Minibinder design against a MarR family regulator

The target was a DNA-binding MarR family transcriptional regulator from Pseudomonadota.

Target sequence: MPPTKAPPTSVKDIDIDVLEDTLSFYIRSINLAVSRDLDEKLEGLDVARGTGKITTLFLVDDNPGIRPSTIAQLILKDRSATGRLIEQMEAHGILSRETSADDSRAQELYITEKGHELAKRVRAIVTKQSREFFSDITDEEHRLLIDILRRTYRRIVAQS

Starting binder sequence: MSKKEKKKKKLRRRLKRLYRILRYSYKKLIWTYKDGDKEQYKKSVEKYKKVLEEIRKVIEKLK

Here is the predicted structure of the unmutated complex.
Amino acid sequence: MPPTKAPPTSVKDIDIDVLEDTLSFYIRSINLAVSRDLDEKLEGLDVARGTGKITTLFLVDDNPGIRPSTIAQLILKDRSATGRLIEQMEAHGILSRETSADDSRAQELYITEKGHELAKRVRAIVTKQSREFFSDITDEEHRLLIDILRRTYRRIVAQS
Amino acid sequence: MSKKEKKKKKLRRRLKRLYRILRYSYKKLIWTYKDGDKEQYKKSVEKYKKVLEEIRKVIEKLK
């Protein structure tokens, strides 16, 4: 009997229906691929495999006294998920927290020296990874995409 | 507490927070200087200056 396995089908010939013109499909798909690639390049670092850990690291590094609620808003996660993420980073010595002088119910976050050194390394990795992953688009296309995505992100953050 | 006293108390708490932020902003300024990263150092200096200006504004309001 001949093999029952069909020949490979070229993926470019597959009909993806309405998804061909659906922005959210491409955004979700690209996010999966870029995130996997970034996780590989961050392997062994205290921010690897953490949704929102990279963003939190930079937010605390650049904004002394930033509050967890502000981080939650910017990384689009709920309060409890953000709290657990911050606890993990604090446990690894990346950031420290203090009770706010403005509001005893609020915490303020500060980068540690270890966290600053990590941010320096991660900044180099993230910028290189993004440049290499999207190396097939032009400078003009990059600028246009950033403008569109930044406006949309800022609307979503303002609504959360 | 009067409206004026509530506002003054709030400003004093904000000032305490700003001095804490200033201390940490100074640490960042020193770290970026030692790193030799001119862009990050310049950014740190600008952030340090902004905190100082906010402190000046709060002190002015407490007069």
């Amino acid at each position: 009997m001949p093999p029952t396995k069909a020949p490979p089908t070229s993926v470019k010939d597959i009909d993806i229906d309405v998804l061909e013109d659906t922005l959210s499909f491409y955004i979700r798909s690209i996010n999966l691929a870029v995130s996997r690639d970034l996780d590989e390049k961050l392997e062994g670092l205290d921010v690897a495999r953490g949704t929102g850990k990279i963003t939190t690291l930079f937010l605390v590094d650049d904004n002394p006294g930033i509050r967890p609620s502000t981080i939650a808003q910017l990384i689009l996660k709920d309060r409890s998920a953000t709290g657990r993420l911050i606890e993990q980073m604090e446990a690894h010595g990346i950031l420290s927290r203090e009770t706010s002088a403005d509001d005893s119910r609020a915490q303020e976050l500060y980068i540690t020296e270890k966290g600053h050194e990590l941010a320096k390394r991660v900044r180099a990795i993230v910028t290189k990874q993004s440049r290499e992953f999207f190396s097939d688009i032009t400078d003009e296309e990059h600028r246009l995409l950033i403008d569109i995505l930044r406006r949309t992100y800022r609307r979503i953050v303002a609504q959360s | 507490m009067s409206k004026k006293e509530k506002k003054k108390k709030k400003l004093r708490r904000r000032l305490k927070r700003l001095y804490r932020i200033l201390r940490y902003s100074y640490k960042k300024l020193i770290w970026t200087y030692k790193d030799g990263d001119k862009e990050q150092y310049k950014k740190s200096v600008e952030k340090y200056k902004k905190v100082l200006e906010e402190i000046r504004k709060v002190i002015e309001k407490l007069k």

All structures and binding outcomes here were predicted by computation, not measured.

(1) The W31Y+D35L mutant looked like a large step backward in predicted binding. In the starting binder, Trp31 lay against the target's Ile111, Thr112, Glu113 and His116, while Asp35 hydrogen-bonded to target His116 and formed a salt bridge with Lys120. The mutant could not be placed reliably, but a smaller ring and a missing carboxylate may both have contributed.

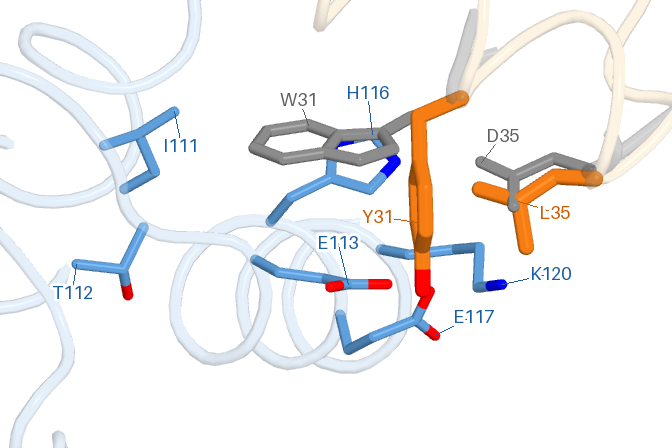
W31Y+D35L overlaid on the incumbent's pose near target Glu113, His116 and Lys120, with old side chains gray, new ones orange and target residues blue. Only one of the repeated predictions is pictured each time, with dashes for its possible hydrogen bonds; the text goes by what most predictions agree on, which may be fewer bonds.

(2) The binder was changed by R23Q+Y24Q, and the predicted outcome was a steep decline in binding. On its first helix, Arg23 had no lasting contact, whereas Tyr24 rested on target Pro64 and Tyr110 and hydrogen-bonded to Glu98. Losing the ring seemed the likelier cause, though no dependable complex emerged to check.

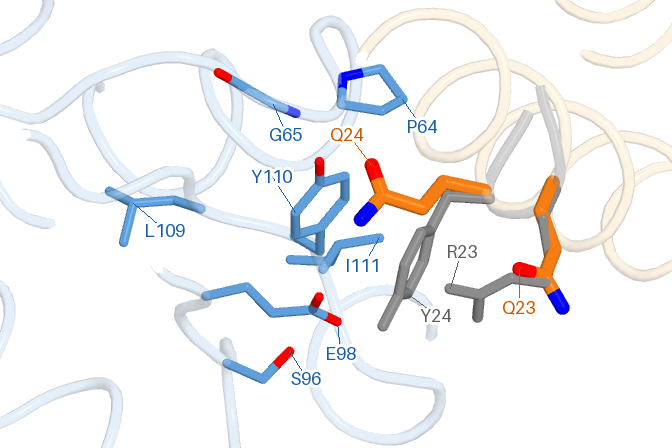
R23Q+Y24Q overlaid on the incumbent's pose near target Pro64, Glu98 and Tyr110.

(3) R20M+W31S was predicted to weaken binding greatly. Binder Arg20 had lain across target Glu98 and Tyr110, hydrogen-bonded to the Thr99 backbone and paired with Glu108. Methionine offered length without charge, and serine little of tryptophan's surface. The binding geometry was left uncertain.

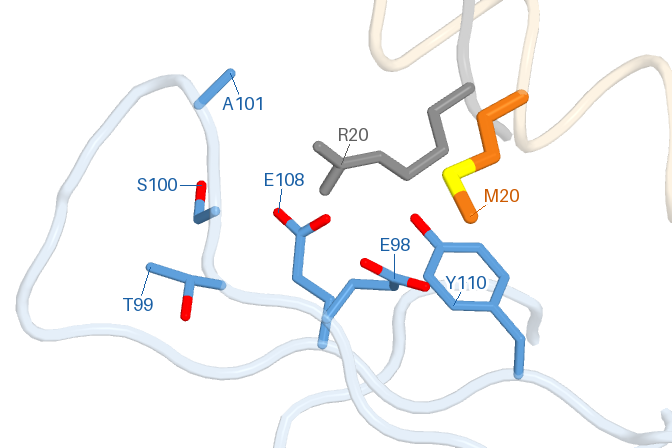
R20M beside target Glu98, Thr99, Glu108 and Tyr110.

(4) Next came R17Q+K28T, which badly hurt modelled binding. Binder Gln17 still hydrogen-bonded to target Glu108 but lacked arginine's salt bridge there and its bond to the Gly65 backbone. Binder Lys28 had paired with target Asp61 and Asp62, whereas Thr28 only grazed the surface. Neighboring contacts with target Thr99, Ala101 and Asp102 also went. These acidic patches apparently preferred long, positive partners.

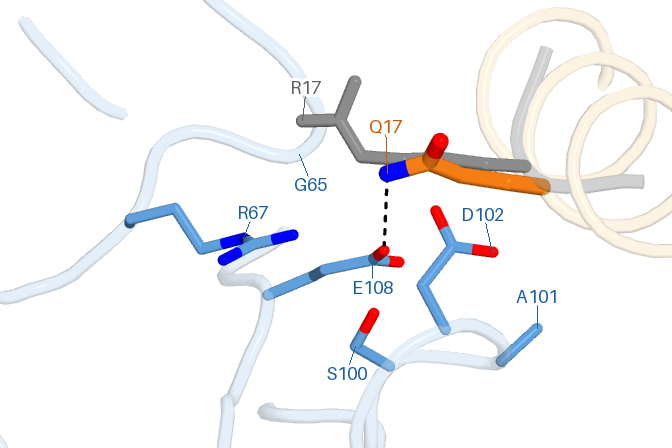
R17Q beside target Gly65, Arg67, Asp102 and Glu108.

(5) Once Y24M+Q40G was introduced, binding was expected to fall far below the incumbent's. The binder lost its ring at position 24 and the second-helix Gln40 side chain that leaned on target Arg123. Glycine may also have loosened that helix, but no trustworthy arrangement was obtained.

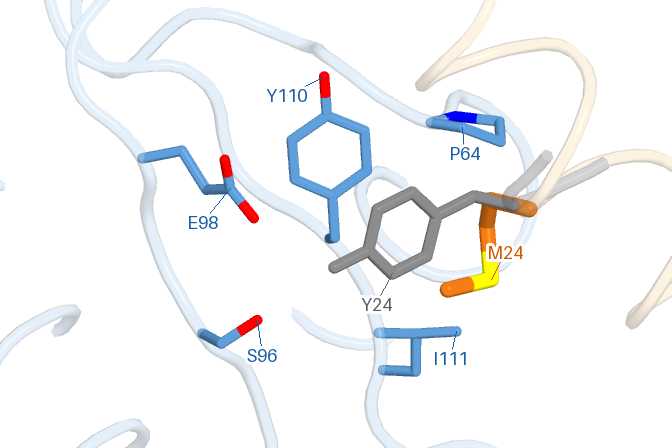
Y24M beside target Pro64, Glu98 and Tyr110.

(6) Carrying R13K+W31R, the binder formed a weaker predicted interaction than the incumbent. Its Lys13 only brushed target Ala101, where arginine had packed. Its Arg31 gained a salt bridge to target Glu113 and stayed against His116, but left Ile111 and Thr112. The charge pair may have partly offset losing the broad ring.

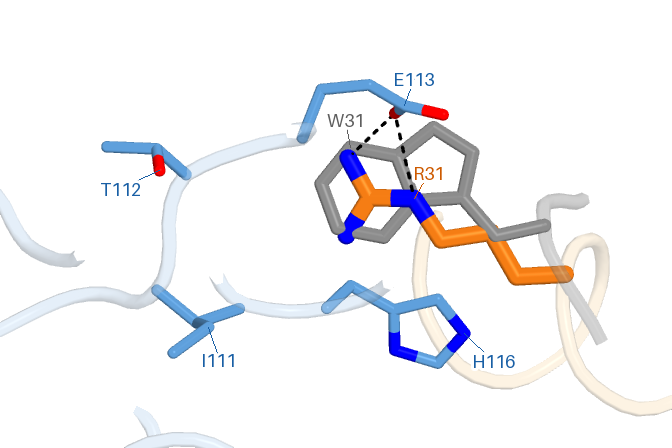
W31R beside target Ile111, Thr112, Glu113 and His116.

(7) The D35P+K47R mutant looked like a major setback for predicted binding. Proline removed the binder carboxylate that engaged target His116 and Lys120, and probably strained the first helix. Binder Lys47 had bonded to the backbone of target Asp62; the complex was too uncertain to show whether arginine did likewise.

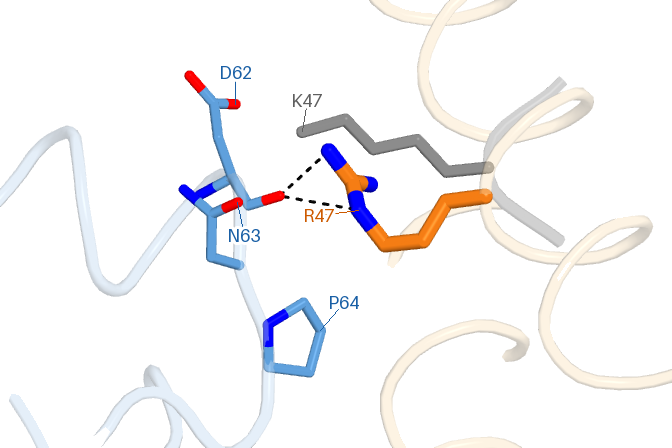
K47R beside target Asp62, Asn63 and Pro64.

(8) The change was Y24K+T32S, and the computed outcome was a sharp decline in binding. Binder Thr32 had merely skimmed target His116, so trading the binder's Tyr24 ring for a flexible, charged chain seemed the greater disruption. Without a credible placement, this remained an inference.

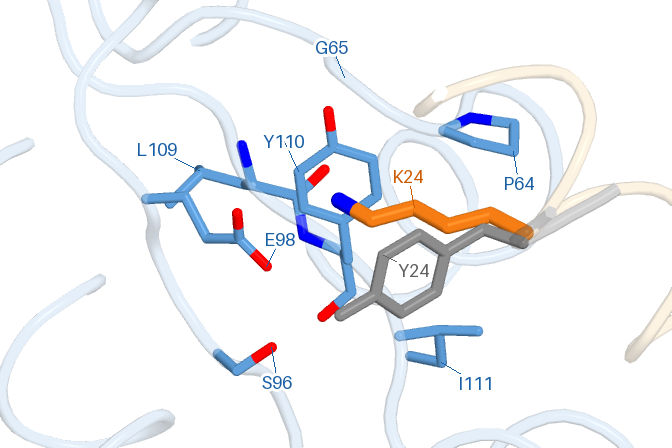
Y24K overlaid on the incumbent's pose near target Pro64, Glu98 and Tyr110.

(9) R13K+Y24H was predicted to leave binding about unchanged. Binder His24 stayed against target Tyr110 while giving up Pro64 and the hydrogen bond to Glu98, and binder Lys13 made only glancing contact. A ring against Tyr110 thus appeared to matter more than the binder's tyrosine hydroxyl. The starting design remained the incumbent.

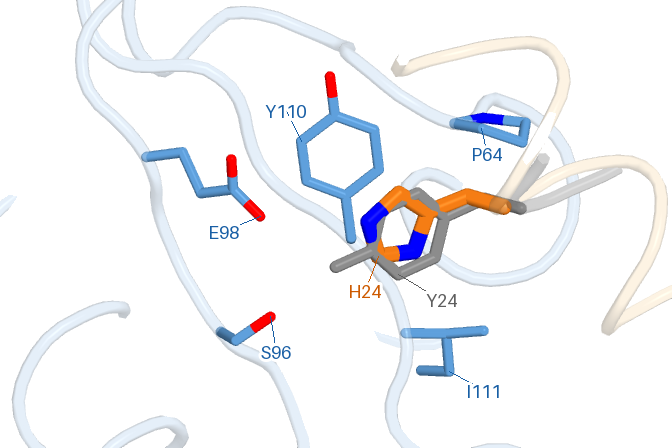
Y24H beside target Pro64, Glu98 and Tyr110.

(10) As for R13Y+R20H, it hurt predicted binding severely. Binder Tyr13 gained a hydrogen bond to target Ser100, and binder His20 one to target Glu98, but Arg20's links to target Glu108 and Thr99 disappeared. Binder Arg14, Lys16 and Arg17 also lost contacts with target loops, suggesting that this stretch of helix sat less snugly.

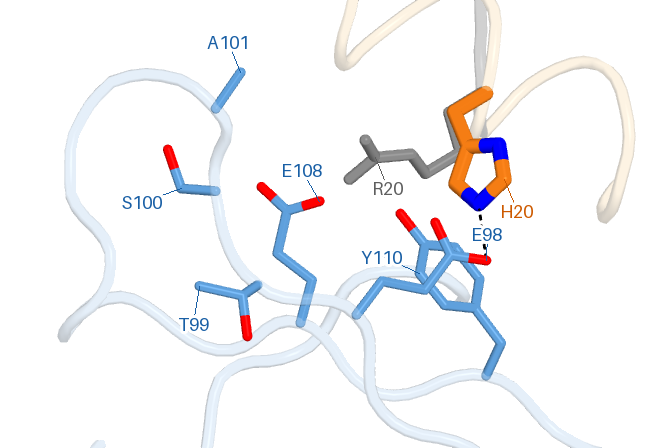
R20H beside target Glu98, Thr99, Glu108 and Tyr110.

(11) Once Y24H+Q40R was introduced, binding was expected to increase over the incumbent's. Binder His24 again rested on target Tyr110, while binder Arg40 added salt bridges to target Asp61 and Asp62 despite lying against the positive Arg123. Binder Lys28 switched from packing against target His116 to hydrogen-bonding with it. Since Y24H had appeared in a neutral pair, the new bridges plausibly explained the gain, though Q40R was never tested alone. This mutant became the incumbent.

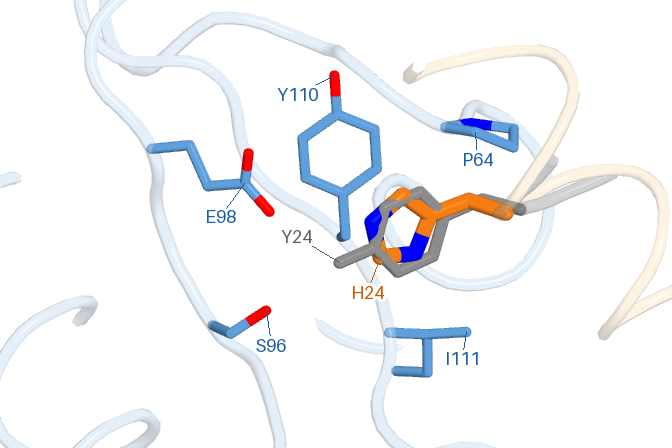
Y24H with target Pro64, Glu98 and Tyr110.

(12) Carrying R20H+R40E, the binder formed a much weaker modelled interaction than the new incumbent. Its Arg20 had paired with target Glu98 and Glu108, whereas His20 scarcely reached the surface. Its Glu40 lost the Arg40 bridges and put negative charge beside target Asp62. Both mutations probably spoiled the charge match.

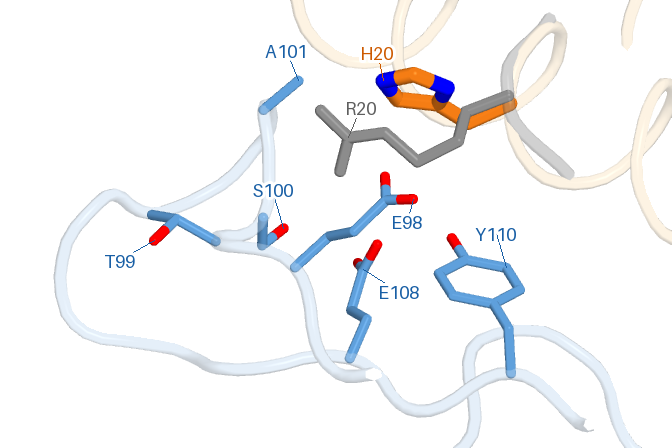
R20H with target Glu98, Glu108 and Tyr110.

(13) The R20H+D35Q mutant looked like a long step backward in computed binding. It removed the binder's positive partner for target Glu98 and Glu108 and its negative partner for target Lys120. No convincing complex formed, perhaps because neutral polar groups could not replace those salt bridges.

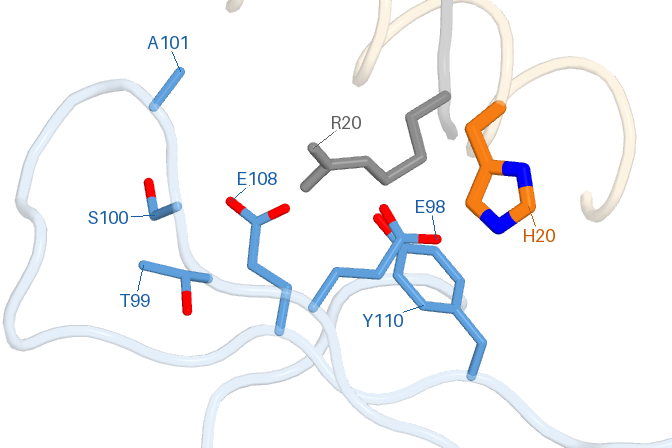
R20H near target Glu98, Thr99 and Glu108.

(14) The binder received R20K+W31N, and predicted binding declined heavily. Lysine kept the charge at position 20 but lacked arginine's flat, hydrogen-bonding head, and asparagine offered much less surface than tryptophan to target Thr112, Glu113 and His116. The placement was unreliable, and the effects could not be separated.

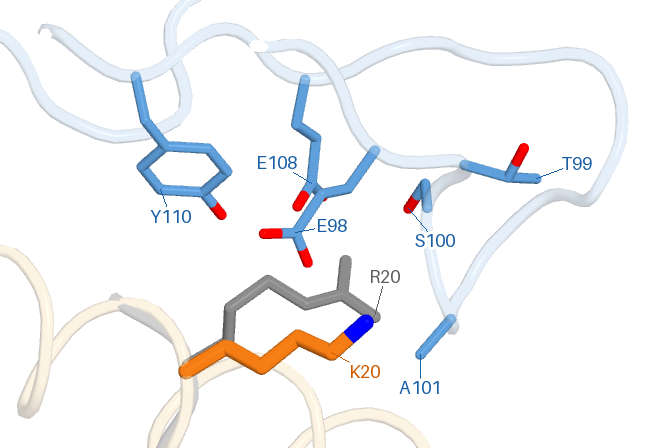
R20K overlaid on the incumbent's pose near target Glu98, Glu108 and Tyr110.

(15) R17W+K28N was predicted to weaken binding substantially. Binder Trp17 hydrogen-bonded to target Glu108, and binder Asn28 to the backbone of target Asp61, each where a salt bridge had been. Binder Lys43 also lost its bridge to target Asp62, although binder Trp31 regained target Ile111. Hydrogen bonds again seemed poor substitutes for charge pairs.

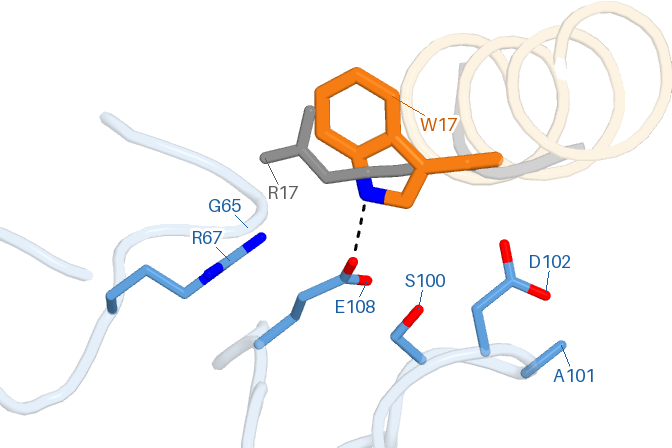
R17W beside target Arg67, Asp102 and Glu108.

(16) Then came K16I+D35S, which greatly hurt predicted binding. Binder Ile16 rested on target Ala101 as lysine had, but binder Ser35 lost the bond to target His116 and hardly reached Lys120. Binder Lys28 regained a bridge to target Asp62 while losing its own His116 hydrogen bond. The contacts pointed toward the missing carboxylate without isolating it.

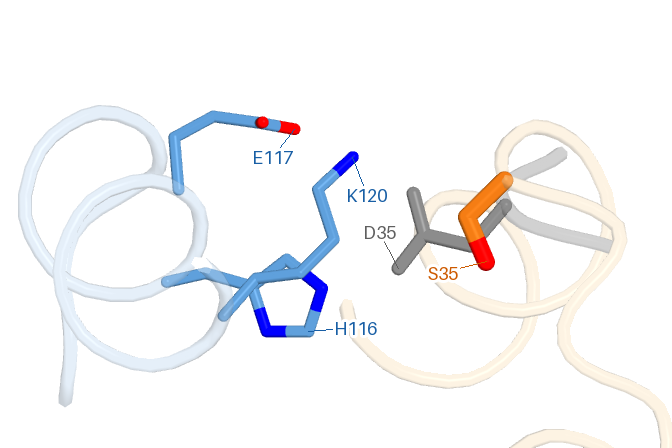
D35S beside target His116, Glu117 and Lys120.

(17) With D35E+K47Y in place, binding was expected to drop far below the incumbent's. Binder Glu35 preserved aspartate's links to target His116 and Lys120, while binder Tyr47 bonded to the backbone of target Pro64 instead of Asp62. Binder Lys28 lost target Ile111 and its His116 hydrogen bond but gained an Asp62 bridge. These modest shifts did not explain so large a fall.

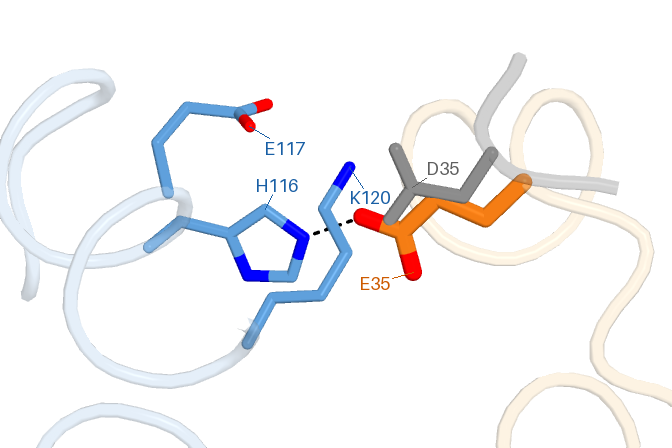
D35E beside target His116, Glu117 and Lys120.

(18) Carrying R20Q+K47Y, the binder formed a weaker computed interaction than the incumbent. Its Gln20 hydrogen-bonded to target Glu98 in place of arginine's salt bridges, and its Tyr47 again reached target Pro64. Binder Arg23 and His24 newly engaged target Glu98, which may have cushioned the loss.

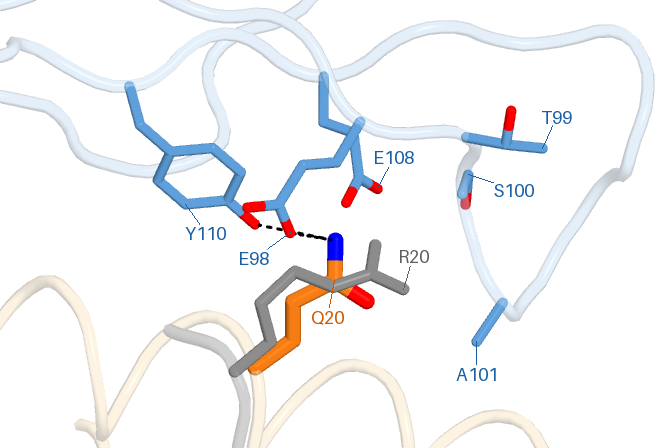
R20Q beside target Glu98, Glu108 and Tyr110.

(19) The L29V+K34R mutant looked like an improvement in predicted binding. Neither leucine nor valine at binder position 29 held a persistent target contact. Nor had binder Lys34, but Arg34 formed salt bridges with Glu113 and Glu117 on a target helix. Those bridges were the likeliest explanation, although an effect of valine within the binder could not be excluded. Both mutations were kept.

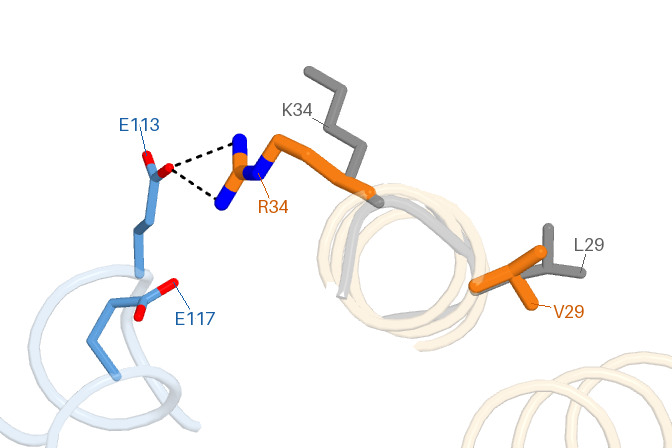
L29V+K34R with target Glu113 and Glu117.

The best design overall, predicted to bind better than the start and modelled with a confident interface, carried Y24H+L29V+K34R+Q40R: MSKKEKKKKKLRRRLKRLYRILRHSYKKVIWTYRDGDKERYKKSVEKYKKVLEEIRKVIEKLK

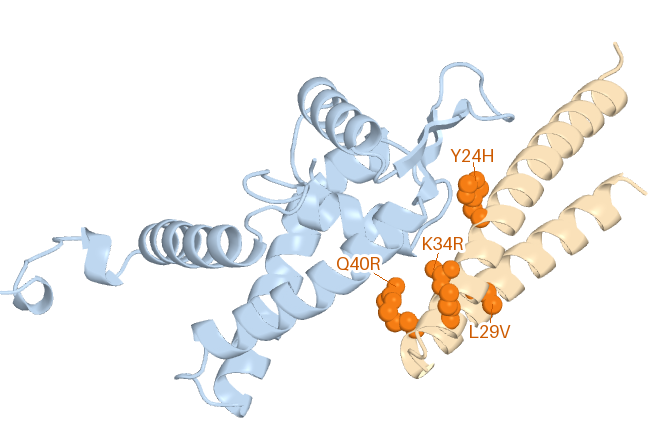
The final complex, with the target pale blue, the binder pale orange and the Y24H+L29V+K34R+Q40R side chains as orange spheres.

The predictions favored long, positive side chains facing the target's acidic patches. On the binder's first helix, these were Arg17 and Arg20 toward target Glu108, with Arg20 also reaching Glu98; Lys28 toward target Asp61; and Arg34 toward target Glu113 and Glu117. From the second helix, Arg40 and Lys43 covered the target's Asp61 and Asp62 patch, and Lys47 held its backbone. The models also favored tyrosine or histidine at binder position 24 against target Tyr110, tryptophan at 31 against target Thr112, Glu113 and His116, and aspartate at 35 for target His116 and Lys120.

They disfavored removing the charge at binder positions 17 or 28, losing the ring at 24, putting an acid at 40, or replacing Arg20, Trp31, Asp35 or Lys47, even conservatively. Because every mutant paired two mutations, each of these preferences remained an inference.